# Nanobody variants against a Devosia DUF952 domain-containing protein

Target sequence: MVYKIVSPGVWRLAQSSTAVPPMPVDQADGFIHLSTARQLNETLALHFAGRSEVVLLAVITSQIAGDLKWETSRGGDLFPHLYGVLPSQAIAWHQQIAVAVDGTCALPERVR

Starting nanobody: EVQLVESGGGLVQAGGSLRLSCVASGIGSNLNSVAWYRQPPGNERDWVATIYKGSTFYADSVKGRFTVSRDNAKNTLYLQMNSLEPEDTATYYCWDDDRDIWGQGTLVTVSS

Predicted structure:
């Protein structure tokens, strides 16, 4: 599993579409930003702090493997970047979460 | 509460130009990460253009023809559309990423 964090409005569009729309950062960078389970807490703290509602998407890695690249980003670590469409069918589950103003978040136990 | 209201839609002939406006109103109406989307009749809502971290980004289908801009003093987002084609016919929506708020849309019809 890799993970995508989206606004609730983007997720609502995804539910009526064949694909999950890119977030503004994805539009800017030209690929869909994804995270491993280990990378989620820092990503949420740096980019989503104080958001009372975001949606965590669990993405089935085998459904996107053909367009998935692991590239150096924040801190020199390898991050999963999707150079292509994120199919709505690739979403195994979703969950609304809140990110505190200090950047902390209680992730679901199934994030592994 | 922030509300977004689009305007400037209408009927225009192919090759023509149109400028759309999206006015933010209400307490806390600053626009920082904002985008235009469009929904052609009977189709999915598609990304058009984004302002993110002070830079502009465009879908390939509109590059060179559309220009997105922002007037912070008026809390207004603009979309200048030139060289319009019949395939640009859609309801155009503005979106505030930070608050996950959509406008109600403005219809653009491009006739041949």
């Amino acid at each position: 599993m890799v993970y995508k964090i989206v606004s609730p409005g983007v997720w609502r569009l995804a539910q009526s579409s064949t694909a999950v729309p890119p977030m503004p950062v994805d539009q800017a960078d030209g690929f869909i930003h994804l995270s491993t389970a280990r990378q989620l807490n820092e990503t949420l703290a740096l980019h989503f702090a104080g958001r009372s509602e975001v949606v965590l998407l669990a993405v089935i890695t085998s459904q996107i493997a053909g367009d998935l690249k692991w590239e150096t980003s924040r801190g020199g670590d390898l991050f999963p970047h999707l150079y292509g469409v994120l199919p709505s069918q690739a979403i195994a589950w979703h969950q609304q979460i809140a990110v505190a103003v200090d950047g902390t978040c209680a992730l679901p136990e199934r994030v592994r | 509460e922030v509300q977004l209201v689009e305007s400037g839609g209408g009927l225009v002939q192919a090759g023509g130009s149109l400028r759309l406006s999206c006015v933010a109103s209400g307490i806390g109406s600053n626009l920082n990460s904002v985008a235009w989307y469009r929904q052609p009749p009977g189709n999915e809502r598609d990304w058009v253009a984004t302002i993110y971290k002070g830079s502009t980004f465009y879908a390939d289908s509109v590059k060179g023809r559309f220009t997105v801009s922002r007037d912070n003093a008026k809390n207004t987002l603009y979309l200048q559309m030139n060289s319009l084609e019949p395939e640009d016919t859609a309801t155009y929506y503005c979106w505030d990423d930070d608050r996950d708020i959509w406008g109600q849309g403005t219809l653009v019809t491009v006739s041949s």

The site on this DUF952 protein includes helical residues from Pro8 to Leu13 and from Pro24 to Ala28, along with loop residues such as Ser7, Ser17, Thr18, Met23 and Arg51. The nanobody's CDR3 reaches Ser7, Pro24 and their surroundings, and its aspartates pair with Arg12 and Arg51. CDR2 covers the Pro24 helix, while framework residues meet Leu13, Ser17, Thr18 and Gln27.

Numbering runs sequentially along each chain and follows no antibody scheme. All structures and binding outcomes here are computed, and none has been checked by experiment. Each variant is compared with its parent, the best design up to that point.

## Variant 1: D100S

When D100S is applied, binding should weaken. In the parent, CDR3 Asp100 rests against target Ser7 and Pro8, hydrogen-bonds to the Gly9 backbone and forms a salt bridge with Arg12. Losing the charge may be costly in this setting, but the variant cannot be placed reliably on the target. The parent stays.

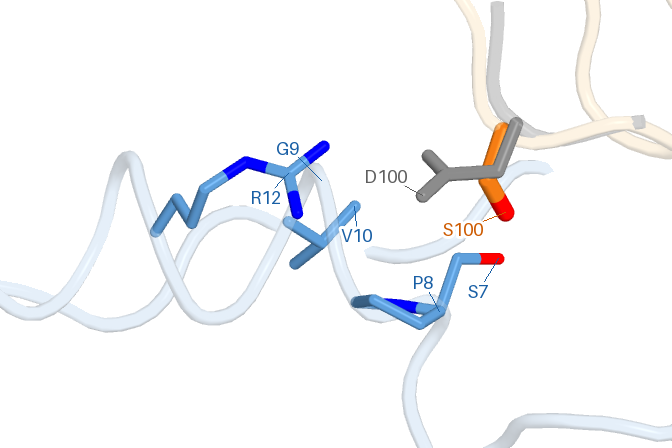
D100S overlaid on the parent's pose near Ser7, Pro8, Gly9 and Arg12, with the old side chain gray, the new one orange and target residues blue. Each close-up shows one of several predicted models, with close polar atoms joined by dashes; the text goes by what most predictions agree on, which may be fewer bonds.

## Variant 2: F57I+D97F

If F57I+D97F is introduced, binding is predicted to weaken. CDR2 Phe57 lies against target Ala28, while CDR3 Asp97 touches Pro24, hydrogen-bonds to Ser7 and pairs with Arg51. Phenylalanine cannot supply those polar side-chain bonds, though either change could be responsible. No dependable pose emerges, and both are dropped.

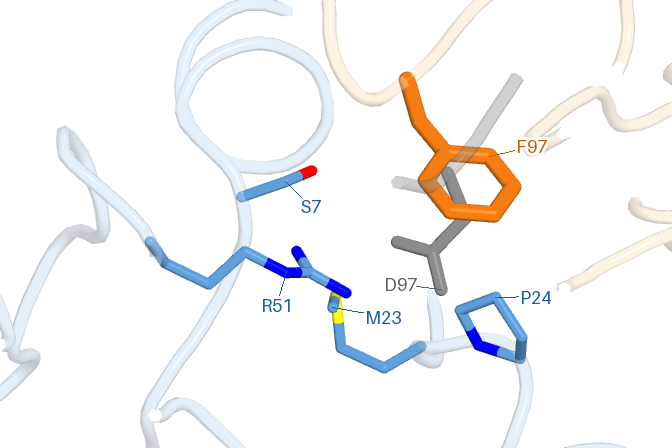
D97F beside target Ser7, Met23, Pro24 and Arg51.

## Variant 3: N32D+S33N+K53E

For the N32D+S33N+K53E variant, predicted binding deteriorates. Binder Asn32 and Lys53 have no lasting contact with the target, and Ser33 only grazes Pro24. The variant's placement is uncertain, and the contacts do not explain the loss. The starting design remains the parent.

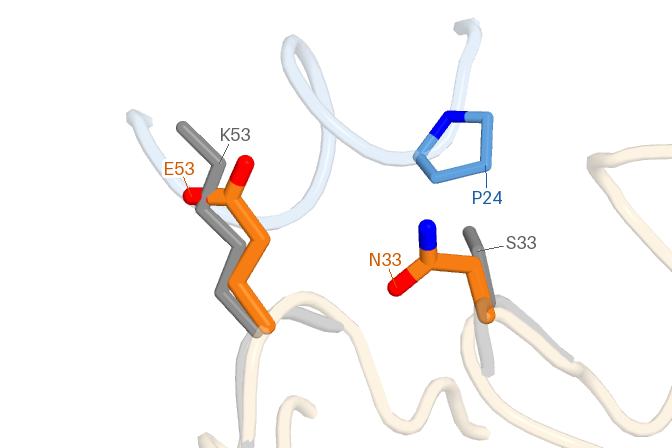
K53E and S33N overlaid on the parent's pose, with target Pro24.

## Variant 4: D97W

Per the model, D97W probably boosts affinity. Binder position 97 gives up its hydrogen bond to target Ser7 and its salt bridge with Arg51. The indole instead lies across Met23, Pro24 and Phe48, with a backbone hydrogen bond to Arg51. Burying this nonpolar patch plausibly repays the losses, which include binder Trp95's contact with Ser7. This variant becomes the parent.

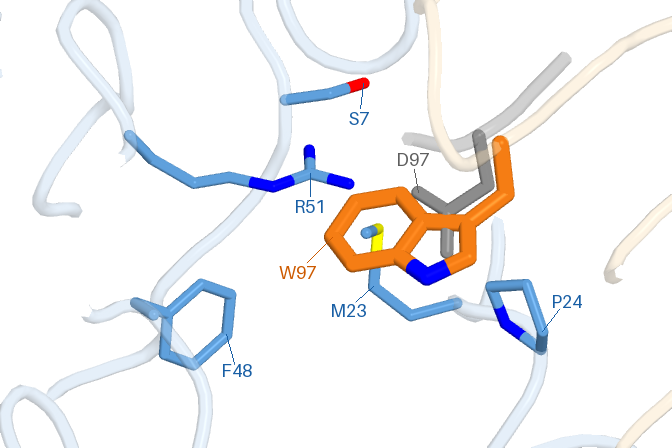
D97W among target Ser7, Met23, Pro24, Phe48 and Arg51.

## Variant 5: W97F

With W97F applied, binding should weaken. The smaller ring may cover target Met23, Pro24 and Phe48 less fully than tryptophan does, while restoring none of aspartate's polar bonds. There is no trustworthy pose to confirm this. Trp97 stays.

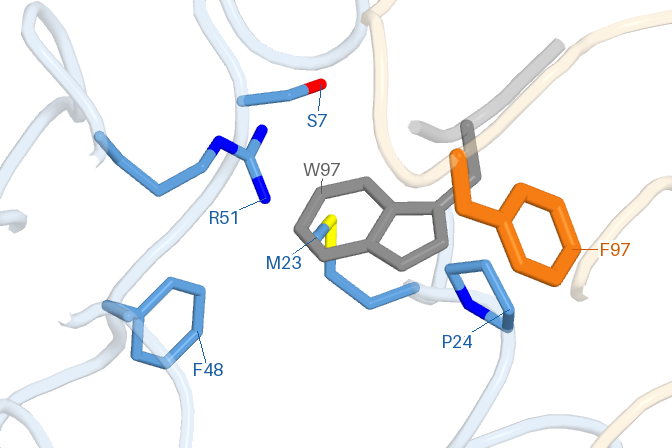
W97F near target Met23, Pro24, Phe48 and Arg51.

## Variant 6: T50Q

If T50Q is introduced, binding is expected to improve. CDR2 Thr50 hydrogen-bonds to target Gln27. The longer glutamine bonds to the Pro24 backbone and sits against both Pro24 and Gln27. That fit along the helix seems to outweigh the loss of hydrogen bonds from binder Tyr37 and Trp47 to Gln27. Gln50 is carried forward.

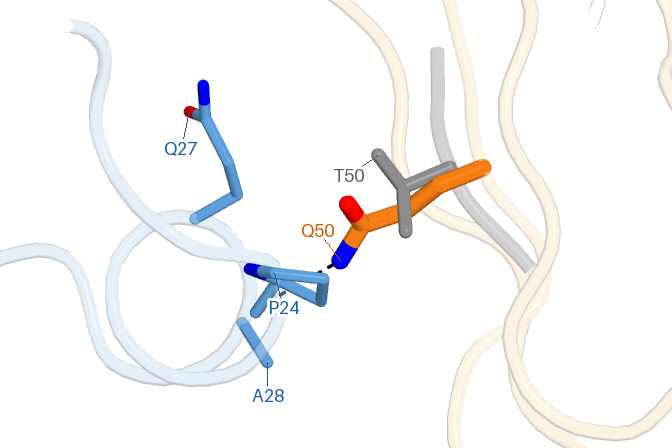
T50Q beside target Pro24, Gln27 and Ala28.

## Variant 7: W97D

For the W97D variant, modelled binding improves. Binder Asp97 gives up target Met23 and Phe48 but recovers the Ser7 hydrogen bond and the Arg51 salt bridge. Elsewhere in the binder, Tyr37 gains contact with Leu13 and Trp95 with Ser7, while Asp100 loses a hydrogen bond to Ser7.

Tryptophan is preferred alongside Thr50 and aspartate alongside Gln50, so the choice at 97 appears to depend on its surroundings. The new parent is the starting sequence with T50Q alone.

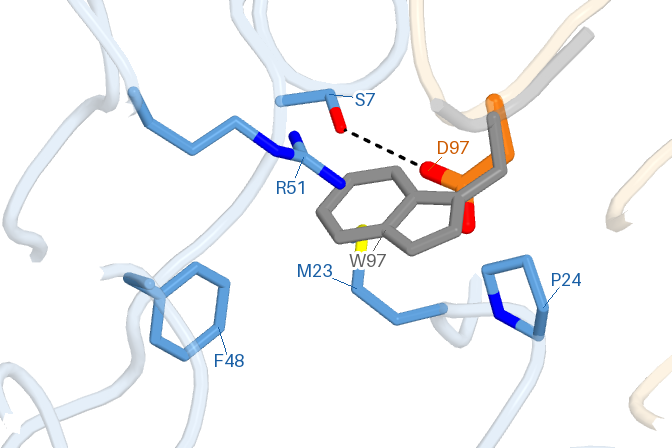
W97D among target Ser7, Met23, Pro24, Phe48 and Arg51.

## Variant 8: D100S

Per the model, D100S probably lowers this parent's affinity sharply. Binder Asp100 again contacts target Ser7, Pro8 and Gly9 and pairs with Arg12. The variant finds no reliable pose, suggesting that Gln50 cannot make up for what the aspartate supplies here. The change is dropped.

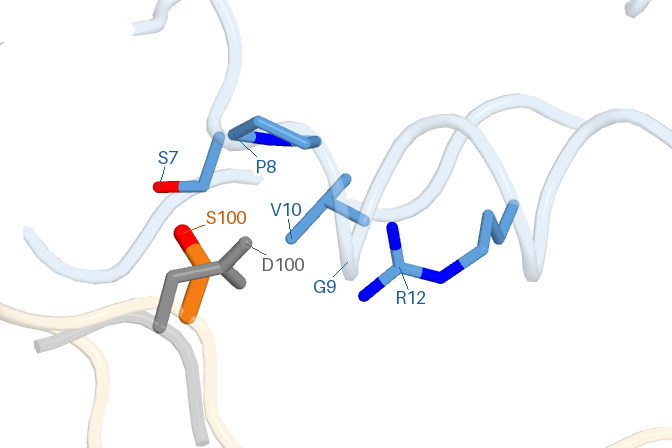
D100S overlaid on the parent's pose near target Ser7, Pro8, Gly9 and Arg12.

## Variant 9: Y52F+D97N+D100V

When Y52F+D97N+D100V is applied, binding should weaken greatly. Binder Tyr52, which covers target Pro24, Val25 and Ala28, loses its hydroxyl, and CDR3 loses the charges that pair with Arg51 and Arg12. Removing those salt bridges together is a plausible cause, but the pose is uncertain and no change is isolated. The parent stays.

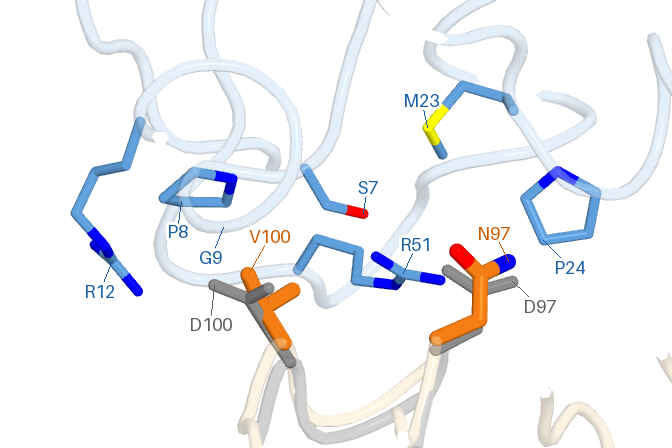
D97N and D100V overlaid on the parent's pose near target Ser7, Arg12, Pro24 and Arg51.

## Variant 10: V34A+Q50T

If V34A+Q50T is introduced, binding is predicted to weaken. Binder position 34 makes no steady contact in either form. Thr50 still touches target Pro24, and it and binder Trp47 regain hydrogen bonds to Gln27, but the bond to the Pro24 backbone disappears. This agrees with variant 6, although V34A may contribute. Neither change is kept.

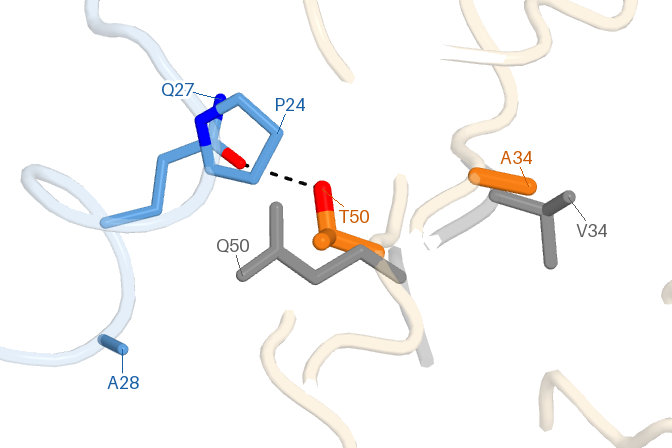
Q50T and V34A, with target Pro24, Gln27 and Ala28.

## Variant 11: D97N+D98E

For the D97N+D98E variant, computed binding improves. Binder Asn97 keeps the contacts with target Ser7 and Pro24, and holds Arg51 through hydrogen bonds in place of a salt bridge. Where Asp98 only brushes Arg51, Glu98 makes a backbone hydrogen bond to it. A charge at 97 thus seems dispensable in this pairing, and both changes go forward.

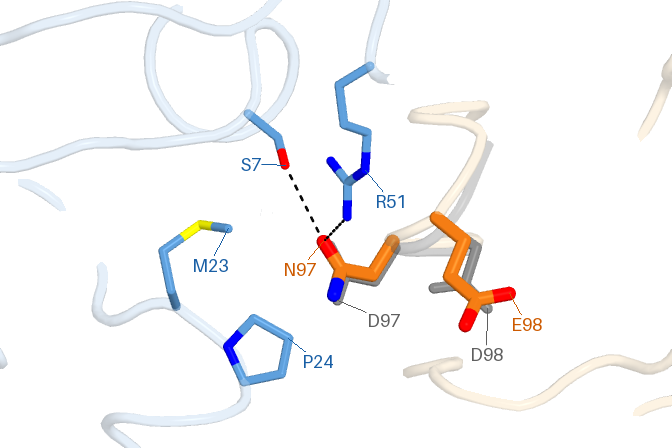
D97N and D98E near target Ser7, Met23, Pro24 and Arg51.

## Variant 12: W95F+N97D+D100S

Per the model, W95F+N97D+D100S probably raises affinity. Binder Phe95 keeps tryptophan's contact with target Val10 but trades Ser7 and Pro24 for Gly9. Asp97 restores the Arg51 salt bridge. Ser100 retains the Pro8 and Gly9 contacts and adds a backbone hydrogen bond to Arg12. In the framework, Trp102 gains a bond to the Gly9 backbone, and Glu44 engages Thr18 more closely while losing its bond to Ser17.

In this parent Asp100 already lacks the Arg12 salt bridge, which may explain why serine is now tolerated. The changes share the credit, and the variant becomes the parent.

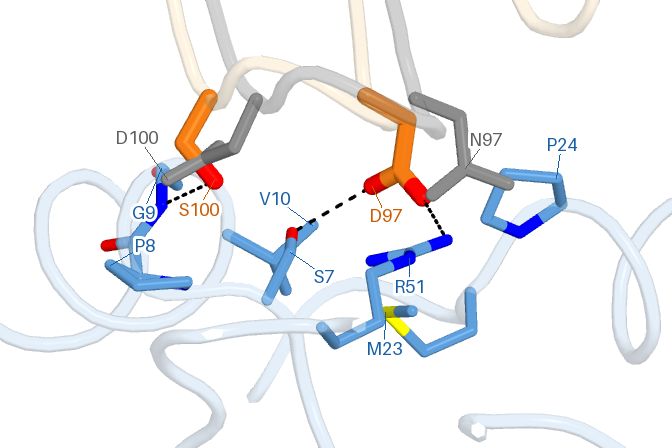
N97D and D100S near target Ser7, Pro8, Gly9, Pro24 and Arg51.

## Variant 13: Q50D

With Q50D applied, binding should be much weaker. Binder Gln50 donates a hydrogen bond to the backbone of target Pro24. Aspartate is shorter, cannot donate that bond and would probably bury an unpaired charge. The variant has no convincing pose, and Gln50 stays.

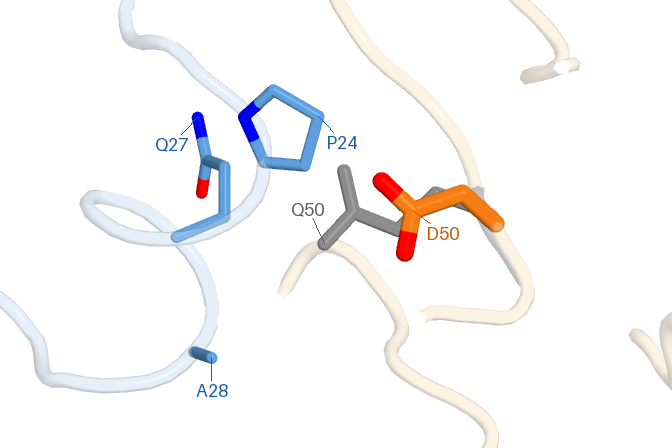
Q50D beside target Pro24, Gln27 and Ala28.

## Variant 14: Y52I

If Y52I is introduced, predicted binding falls steeply. The ring of binder Tyr52 spans target Pro24, Val25 and Ala28, a surface that a compact, branched isoleucine probably cannot cover. The variant's placement is unreliable, and Tyr52 is retained.

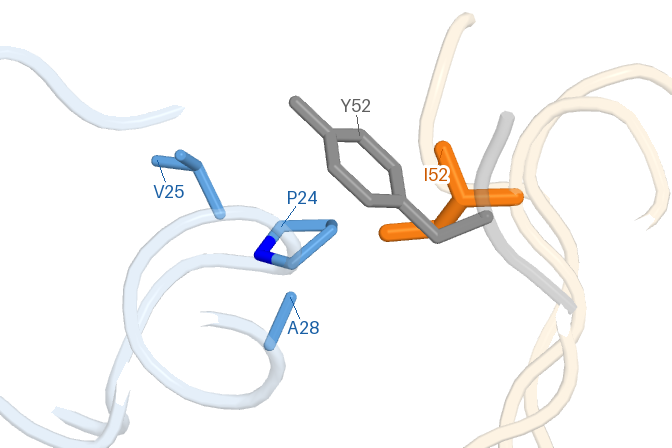
Y52I overlaid on the parent's pose at target Pro24, Val25 and Ala28.

## Variant 15: D97F

For the D97F variant, modelled binding deteriorates. Binder Phe97 lies against target Val10, Met23 and Pro24 and makes a backbone hydrogen bond to Ser7, but no longer engages Arg51. The added nonpolar contact apparently does not repay the lost salt bridge. Asp97 stays.

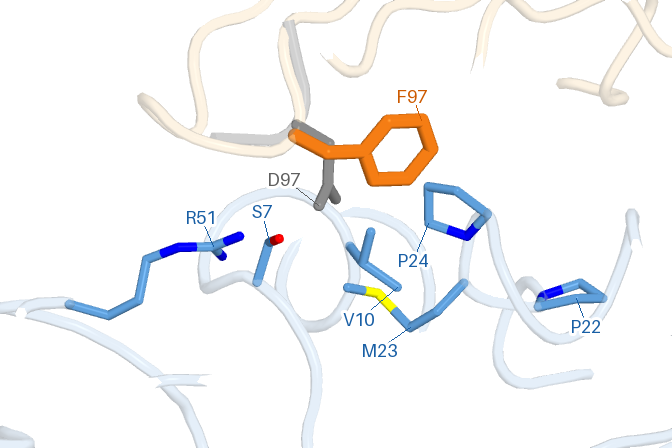
D97F among target Ser7, Val10, Met23, Pro24 and Arg51.

## Variant 16: F57Y

Per the model, F57Y probably leaves affinity about the same. Either ring at binder position 57 rests on target Ala28, and the added hydroxyl finds no partner on the target. The parent is kept.

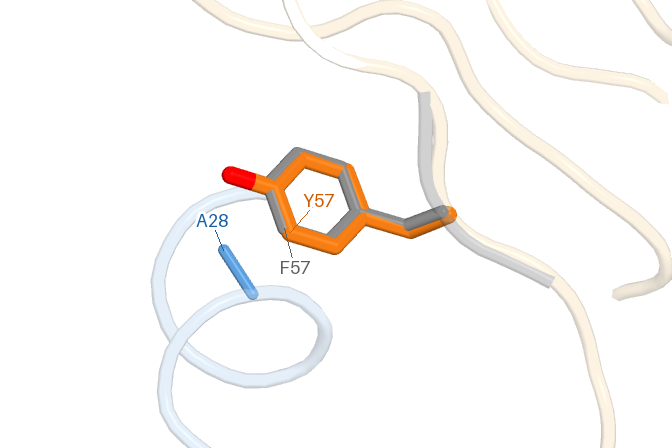
F57Y beside target Ala28.

## The resulting design

The best design overall is variant 12: EVQLVESGGGLVQAGGSLRLSCVASGIGSNLNSVAWYRQPPGNERDWVAQIYKGSTFYADSVKGRFTVSRDNAKNTLYLQMNSLEPEDTATYYCFDDERSIWGQGTLVTVSS

It differs from the start by T50Q+W95F+D98E+D100S. Its predicted binding is far better, and its interface is modelled with confidence.

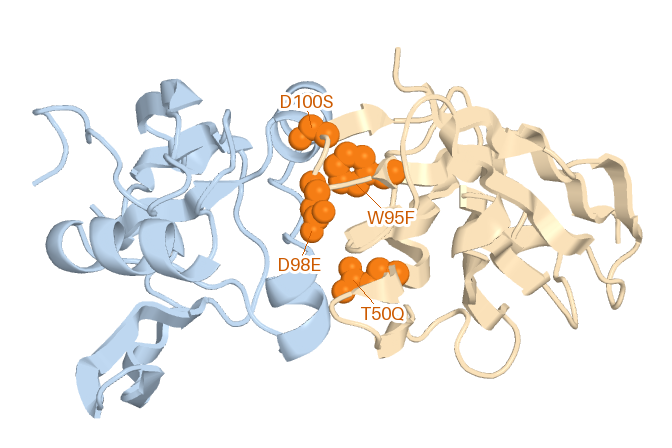
The whole complex, with the target pale blue, the binder pale orange and the side chains changed from the start as orange spheres.

## What this target wants from a binder

Along the target's Pro24 helix, the predictions favor glutamine at binder position 50 to reach the backbone, tyrosine at 52 to cover the surface, and either phenylalanine or tyrosine at 57 against Ala28. Aspartate at 50 and isoleucine at 52 are strongly disfavored.

At binder position 97, they favor a residue that touches target Pro24 while engaging Arg51. Aspartate does this, as do asparagine paired with Glu98 and tryptophan alongside Thr50. Phenylalanine at 97 fares worse wherever it is tried.

Binder position 100 suits a small polar residue that bonds to the target's Gly9 backbone. Serine is favored only together with Phe95, Asp97 and Glu98, and is best avoided where it would remove a salt bridge to Arg12.

The framework completes the modelled interface, with Tyr37, Arg45 and Trp102 on target Leu13 and Glu44 at Ser17 and Thr18. No variant changes these positions, so their tolerance for other side chains is unknown.